Interviewer: How does a binder grip a surface crowded with carboxylates, which are costly to pull out of water? Our target is a Streptomyces SUKH-4 immunity protein from a toxin-antitoxin system.

The target: MGLPAFTGAEMSLVAVAEQGLTELTAEEVWGDGGSSPYYLLGTWLDGRIVLHGDSGAVHRLPAEGEEDDSDPQVAASLGQFVTMLQNYISGRCLLPMASSRTEREDVRDEIEDSLTAIDEGGGASRAWTYALHDND

The starting nanobody, numbered sequentially rather than by an antibody scheme: EVQLVESGGGLVQAGGSLGLSCSASGLILSLYYNGWYRQAPGKQREFVARISKRGRTNYADTVKGRFTISRDNAKNTVYLQMNSLKPEDTAVYYCSSFKGRRDYYWGQGTLVTVSS

Designer: Buried charges generally need partners. Every structure and binding effect here is computed, not measured.

Interviewer: Take p.Arg56Leu with p.Tyr59Trp, in the binder's CDR2. Arg56 forms salt bridges with target Asp109, Glu112 and Asp113, and Tyr59's backbone hydrogen-bonds to target Glu120. How is this mutant classified?

Designer: As affinity-reducing, in the prediction. No reliable pose emerges, but leucine cannot form those bridges, which may contribute.

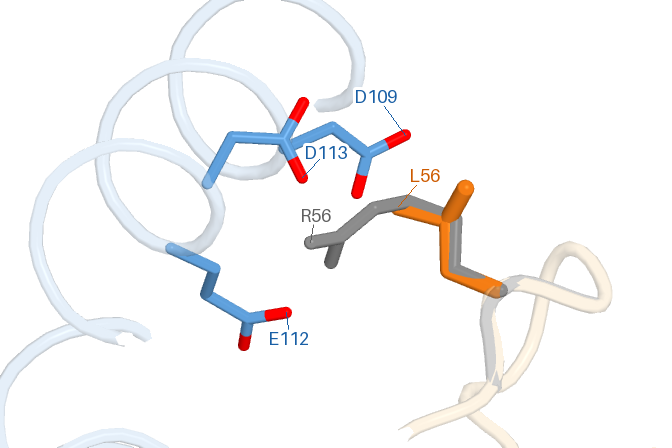
The p.Arg56Leu replacement overlaid on the parent pose, with the old side chain gray, the new one orange, and target Asp109, Glu112 and Asp113 blue. Each close-up shows one of several predicted models, with close polar atoms joined by dashes; the text counts only contacts that most of the models share.

Interviewer: CDR2's Arg50 hydrogen-bonds to the target's Thr129 and Ala124 backbone, while CDR3's Gly100 grazes target Tyr130. Should p.Arg50Lys with p.Tyr59Trp and p.Gly100Pro be avoided?

Designer: Yes, predicted binding drops, leaving the pose uncertain. Lysine may miss arginine's hydrogen bonds, or proline may strain the loop.

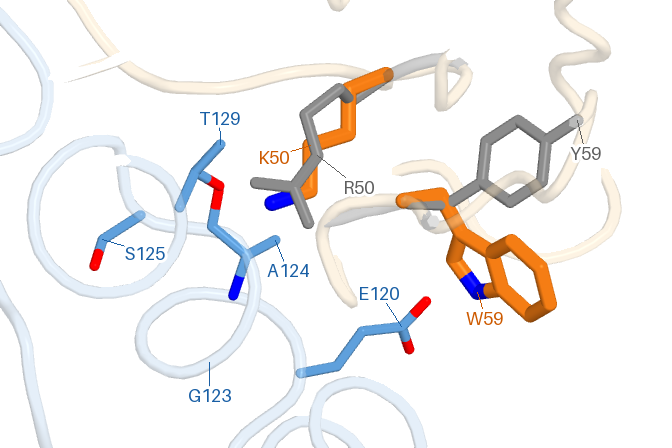
Overlay of p.Arg50Lys and p.Tyr59Trp near target Glu120, Ala124 and Thr129.

Interviewer: At those same Arg50 and Gly100 contacts, is p.Arg50His with p.Gly100Leu modelled as stronger or weaker than the parent sequence?

Designer: Weaker, with no settled pose. Histidine may be too short to stand in for arginine.

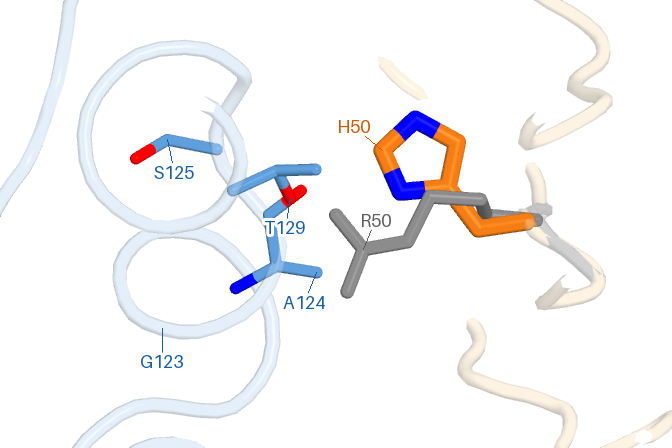
Overlay of p.Arg50His near target Ala124 and Thr129.

Interviewer: CDR3's Phe98 rests against target Arg126 and Thr129. How would you classify p.Arg50Met with p.Phe98Glu?

Designer: Predicted to reduce affinity. The geometry is unresolved, but losing Arg50's hydrogen bonds or Phe98's ring could explain it.

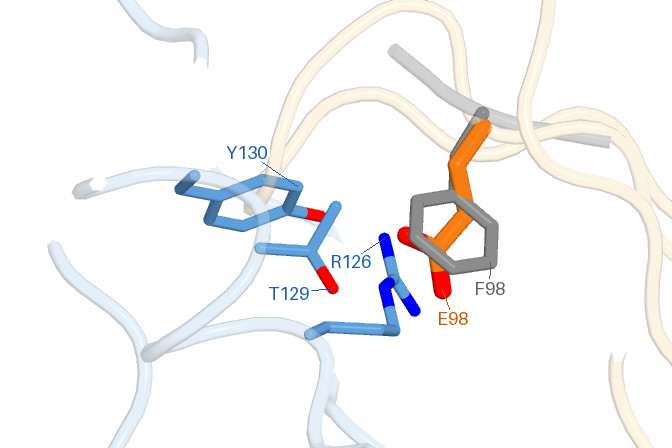
Overlay of p.Phe98Glu near target Arg126 and Thr129.

Interviewer: Should we avoid p.Phe98Ile with p.Gly100Glu, at those CDR3 contacts?

Designer: Yes, computed binding falls. Lacking a dependable pose, I can only suspect poorer packing or repulsion from the target's acids.

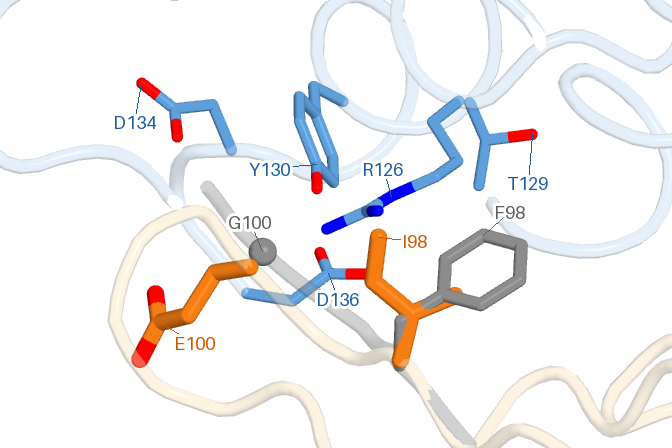
Overlay of p.Phe98Ile and p.Gly100Glu near target Arg126, Tyr130 and Asp134.

Interviewer: CDR2's Arg54 pairs with target Asp106 and Asp109. How does p.Arg54His with p.Tyr59Ser and p.Gly100Lys compare with the parent sequence?

Designer: It is predicted to be weaker, and its placement is unclear. Mostly uncharged histidine probably gives up those salt bridges.

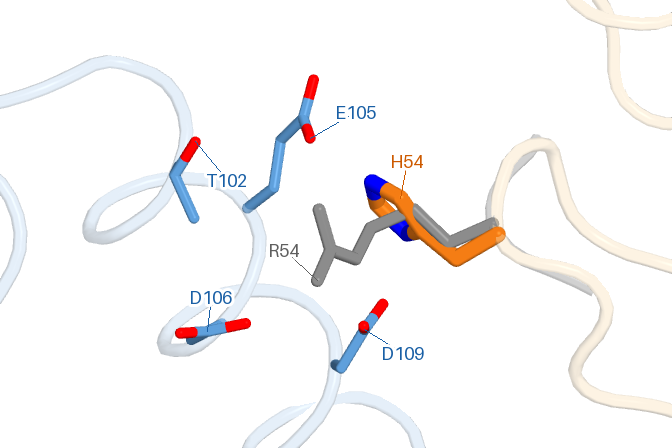
Overlay of p.Arg54His near target Asp106 and Asp109.

Interviewer: CDR1's Tyr33 hydrogen-bonds to target Glu112 and His133, and CDR3's Tyr104 lies against target Glu67 and Arg126. Classify p.Tyr33Asn with p.Tyr104Arg.

Designer: Affinity-reducing, as modelled, with no trustworthy pose. Removing both rings plausibly costs packing.

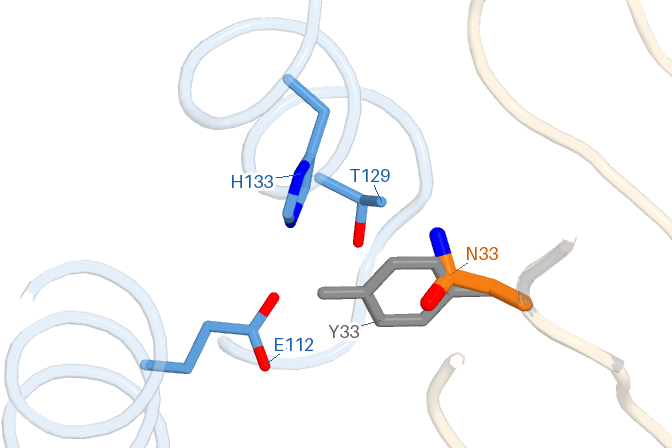
Overlay of p.Tyr33Asn near target Glu112, Thr129 and His133.

Interviewer: Binder Tyr59 has that backbone bond, while CDR3's Arg102 has no steady partner. Should p.Tyr59Arg with p.Arg102Pro be avoided?

Designer: Yes, expected binding drops. The pose is uncertain, and the old contacts don't explain the loss.

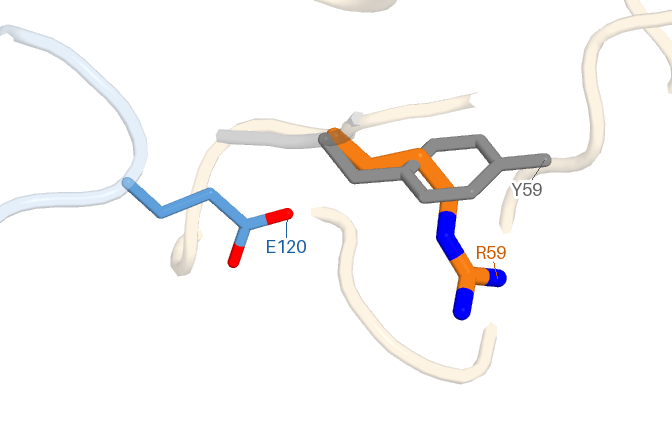
Overlay of p.Tyr59Arg near target Glu120.

Interviewer: CDR1's Ile28 makes no lasting contact, while binder Arg56 bridges target Asp109, Glu112 and Asp113. Is p.Ile28Thr with p.Arg56Lys predicted stronger or weaker?

Designer: Far stronger in the prediction, so this mutant becomes the parent sequence. Lys56 bridges only target Asp113, Thr28 has no steady contact, and framework Gln44 now meets target Trp30. Lysine may let the binder settle better while keeping the charge, or threonine may act indirectly. The contacts alone don't explain so large a gain.

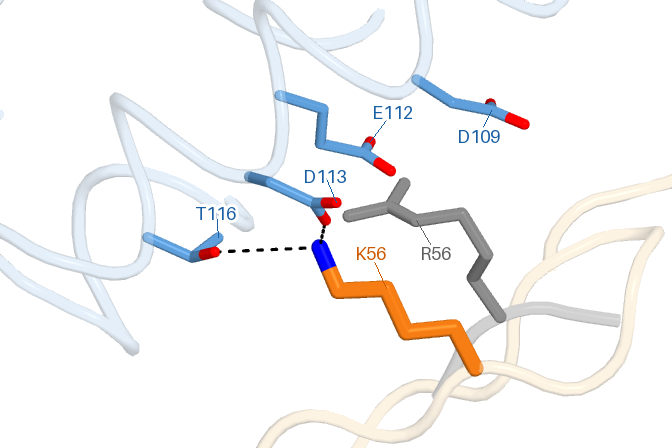
Close-up of p.Arg56Lys with target Asp109, Glu112, Asp113 and Thr116.

Interviewer: In CDR3, Ser96 hydrogen-bonds to target Arg126. Arg101 bridges target Glu10 and Asp46 and touches target Leu45 and Tyr130. How does p.Ser96Ala with p.Arg101His classify?

Designer: As strongly reducing predicted affinity. No clear pose results, but alanine lacks the hydroxyl, and histidine probably cannot span those acids.

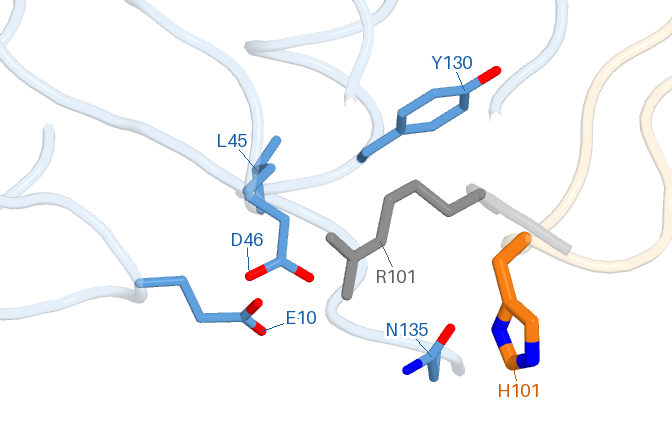
Overlay of p.Arg101His near target Glu10, Leu45, Asp46 and Tyr130.

Interviewer: Binder Arg102 still lacks a partner, and Tyr104 now leans only on target Glu67. Should p.Arg102Gly with p.Tyr104Trp be avoided?

Designer: Yes, modelled binding drops sharply, without a reliable pose. Glycine might loosen CDR3, or tryptophan might be too bulky.

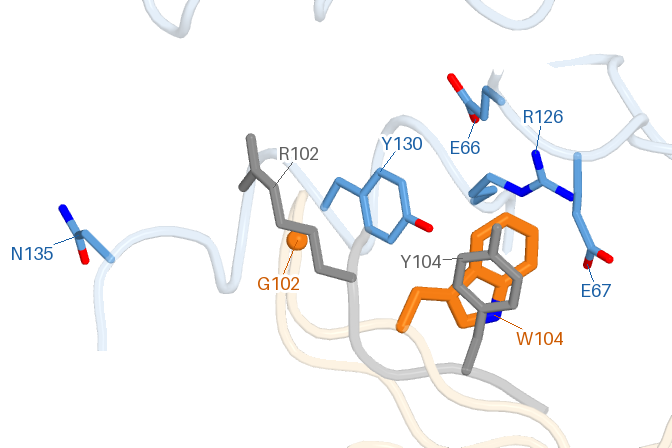
Close-up of p.Tyr104Trp and p.Arg102Gly with target Glu67, Arg126 and Tyr130.

Interviewer: Binder Tyr33 and Phe98 both touch target Thr129, alongside their other partners. How does p.Tyr33Leu with p.Phe98Asn compare with the parent sequence?

Designer: Far weaker, by prediction. Its position is unresolved, but the lost aromatic surfaces are a likely cause.

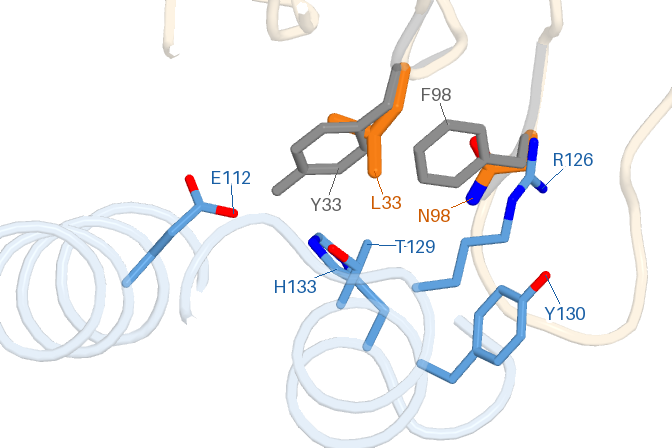
Overlay of p.Tyr33Leu and p.Phe98Asn near target Glu112, Arg126, Thr129 and His133.

Interviewer: CDR2's Asn58 hydrogen-bonds to target Glu120 and touches target Ala124. Binder Gly100 and Tyr104 still sit by target Tyr130 and Glu67, respectively. Classify p.Asn58Val with p.Gly100Ser and p.Tyr104Asp.

Designer: Affinity-enhancing, as computed, and all three join the parent sequence. Val58 nestles against target Glu120 and Ala124, and Ser100 meets target Asp134. Asp104 bridges target Arg126 and hydrogen-bonds to target Tyr130, despite target Asp68 nearby. Framework Tyr37 and Phe47 gain hydrogen bonds to target Arg126 and Ser70, while Tyr33 loses its bond to target His133. Pairing with a basic residue amid the acids may help, though no replacement is isolated.

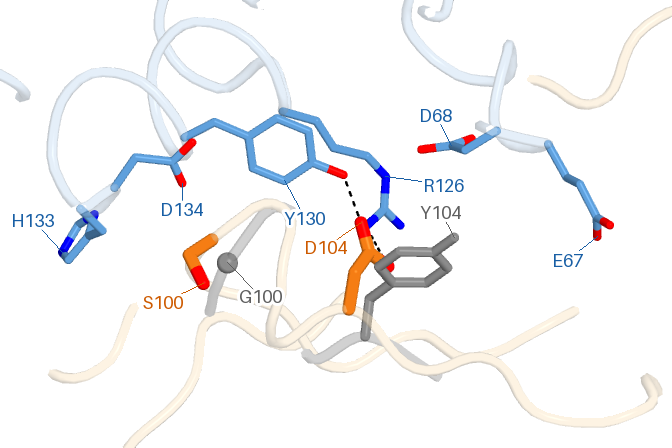
Close-up of p.Tyr104Asp and p.Gly100Ser with target Asp68, Arg126, Tyr130 and Asp134.

Interviewer: Binder Tyr33 still bonds to target Glu112, Arg54 now bridges target Asp113, and Ser100 touches target Asp134. Should p.Tyr33Asn with p.Arg54His and p.Ser100Arg be avoided?

Designer: Yes, predicted binding falls. Asn33 hydrogen-bonds to target Thr129, His54 to target Asp109, and Arg100 lies against target His133 and Asp134. These and new bridges elsewhere apparently don't repay the lost ring and lost bridges, including binder Lys64's to target Glu120.

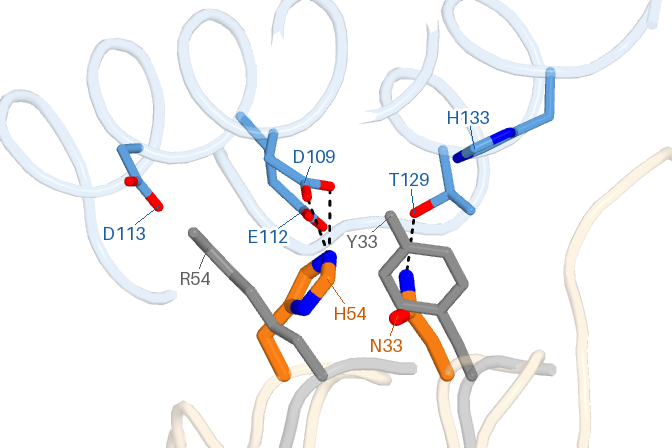
Close-up of p.Tyr33Asn and p.Arg54His with target Asp109, Glu112, Asp113 and Thr129.

Interviewer: Binder Arg101 now bridges target Asp134 too, with Tyr33 and Arg102 as before. Is p.Tyr33Arg with p.Arg101Lys and p.Arg102Asp modelled as stronger or weaker?

Designer: Far weaker in the model. Arg33 bridges target Asp109 and Glu112, and Asp102 finds no steady partner. Lys101 keeps target Asp46 but loses Glu10 and Asp134, suggesting that charge alone cannot replace arginine's branched head there.

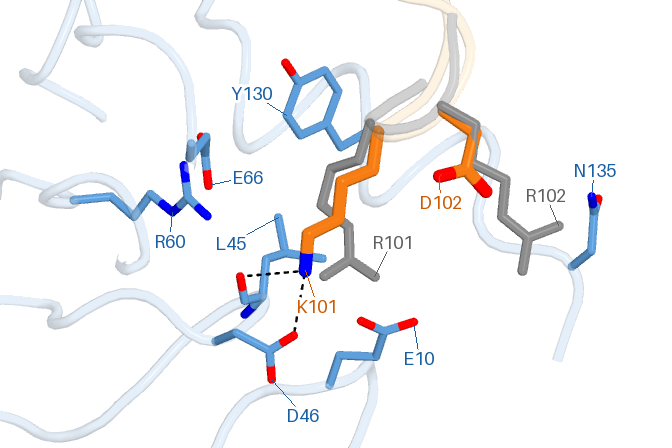
Close-up of p.Arg101Lys and p.Arg102Asp with target Glu10, Leu45, Asp46 and Tyr130.

Interviewer: With binder Arg101 holding those acids and Asp104 holding target Arg126, how does p.Arg101Leu with p.Asp104Gly classify?

Designer: As greatly reducing computed affinity. No convincing pose appears, plausibly because neither new residue can form salt bridges.

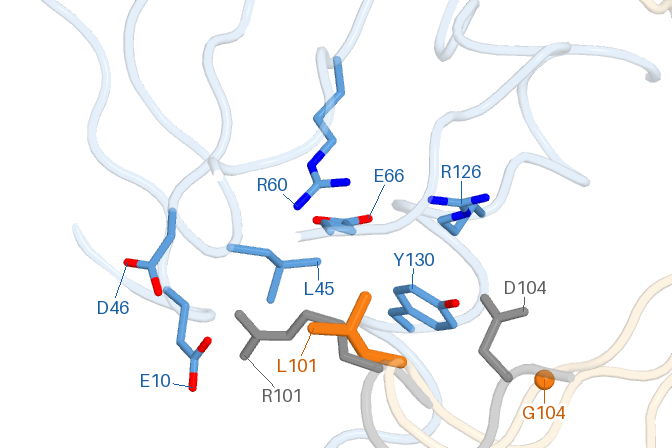
Overlay of p.Arg101Leu and p.Asp104Gly on the old side chains, with target Glu10, Asp46 and Arg126.

Interviewer: Binder Arg50 now bridges target Glu112 and, like Val58, touches target Ala124. Should p.Arg50Met with p.Val58Leu and p.Arg101Ile be avoided?

Designer: Yes, predicted binding drops steeply. Met50 only brushes target Ala124, Leu58 keeps just target Glu120, and Ile101 just target Tyr130. Hydrophobic contact seems a poor substitute for the arginines' polar networks.

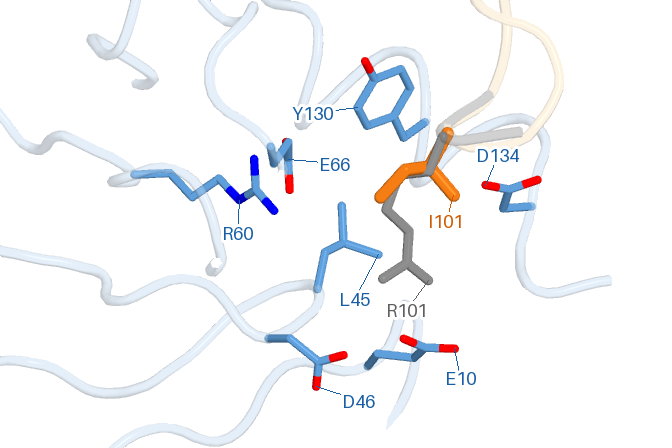
Close-up of p.Arg101Ile with target Glu10, Asp46, Tyr130 and Asp134.

Interviewer: Which design comes out best overall?

Designer: The one carrying p.Ile28Thr, p.Arg56Lys, p.Asn58Val, p.Gly100Ser and p.Tyr104Asp. It is predicted to bind far better than the start, with moderate confidence in its interface.

Its sequence: EVQLVESGGGLVQAGGSLGLSCSASGLTLSLYYNGWYRQAPGKQREFVARISKRGKTVYADTVKGRFTISRDNAKNTVYLQMNSLKPEDTAVYYCSSFKSRRDDYWGQGTLVTVSS

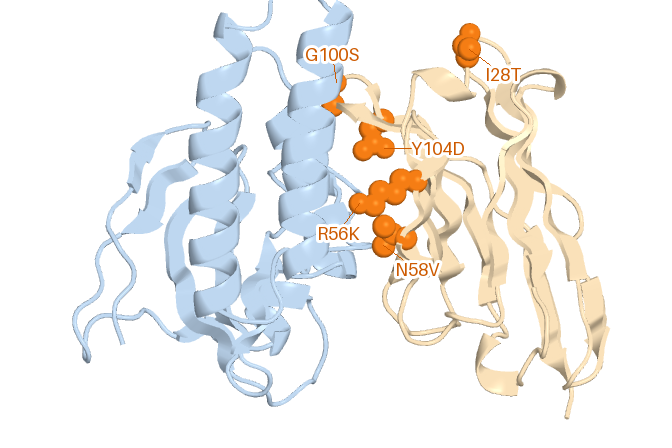
The final complex, with the target pale blue, the binder pale orange and side chains that differ from the start as orange spheres.

Interviewer: What does this target want from a binder?

Designer: The predictions favor charges matched to their partners in both sign and shape. That means arginine at binder position 101 for target Glu10, Asp46 and Asp134, arginine at 50 for target Glu112 and the Ala124 backbone, Arg54 and Lys56 along the acidic helix, and aspartate at 104 facing target Arg126. They also favor aromatic rings at binder positions 33 and 98, with compact valine at 58 and serine at 100.

They disfavor shortening or neutralizing those arginines and removing those rings, and extra positive charge is no general remedy. Since every mutant combines replacements, each single-position preference remains an inference.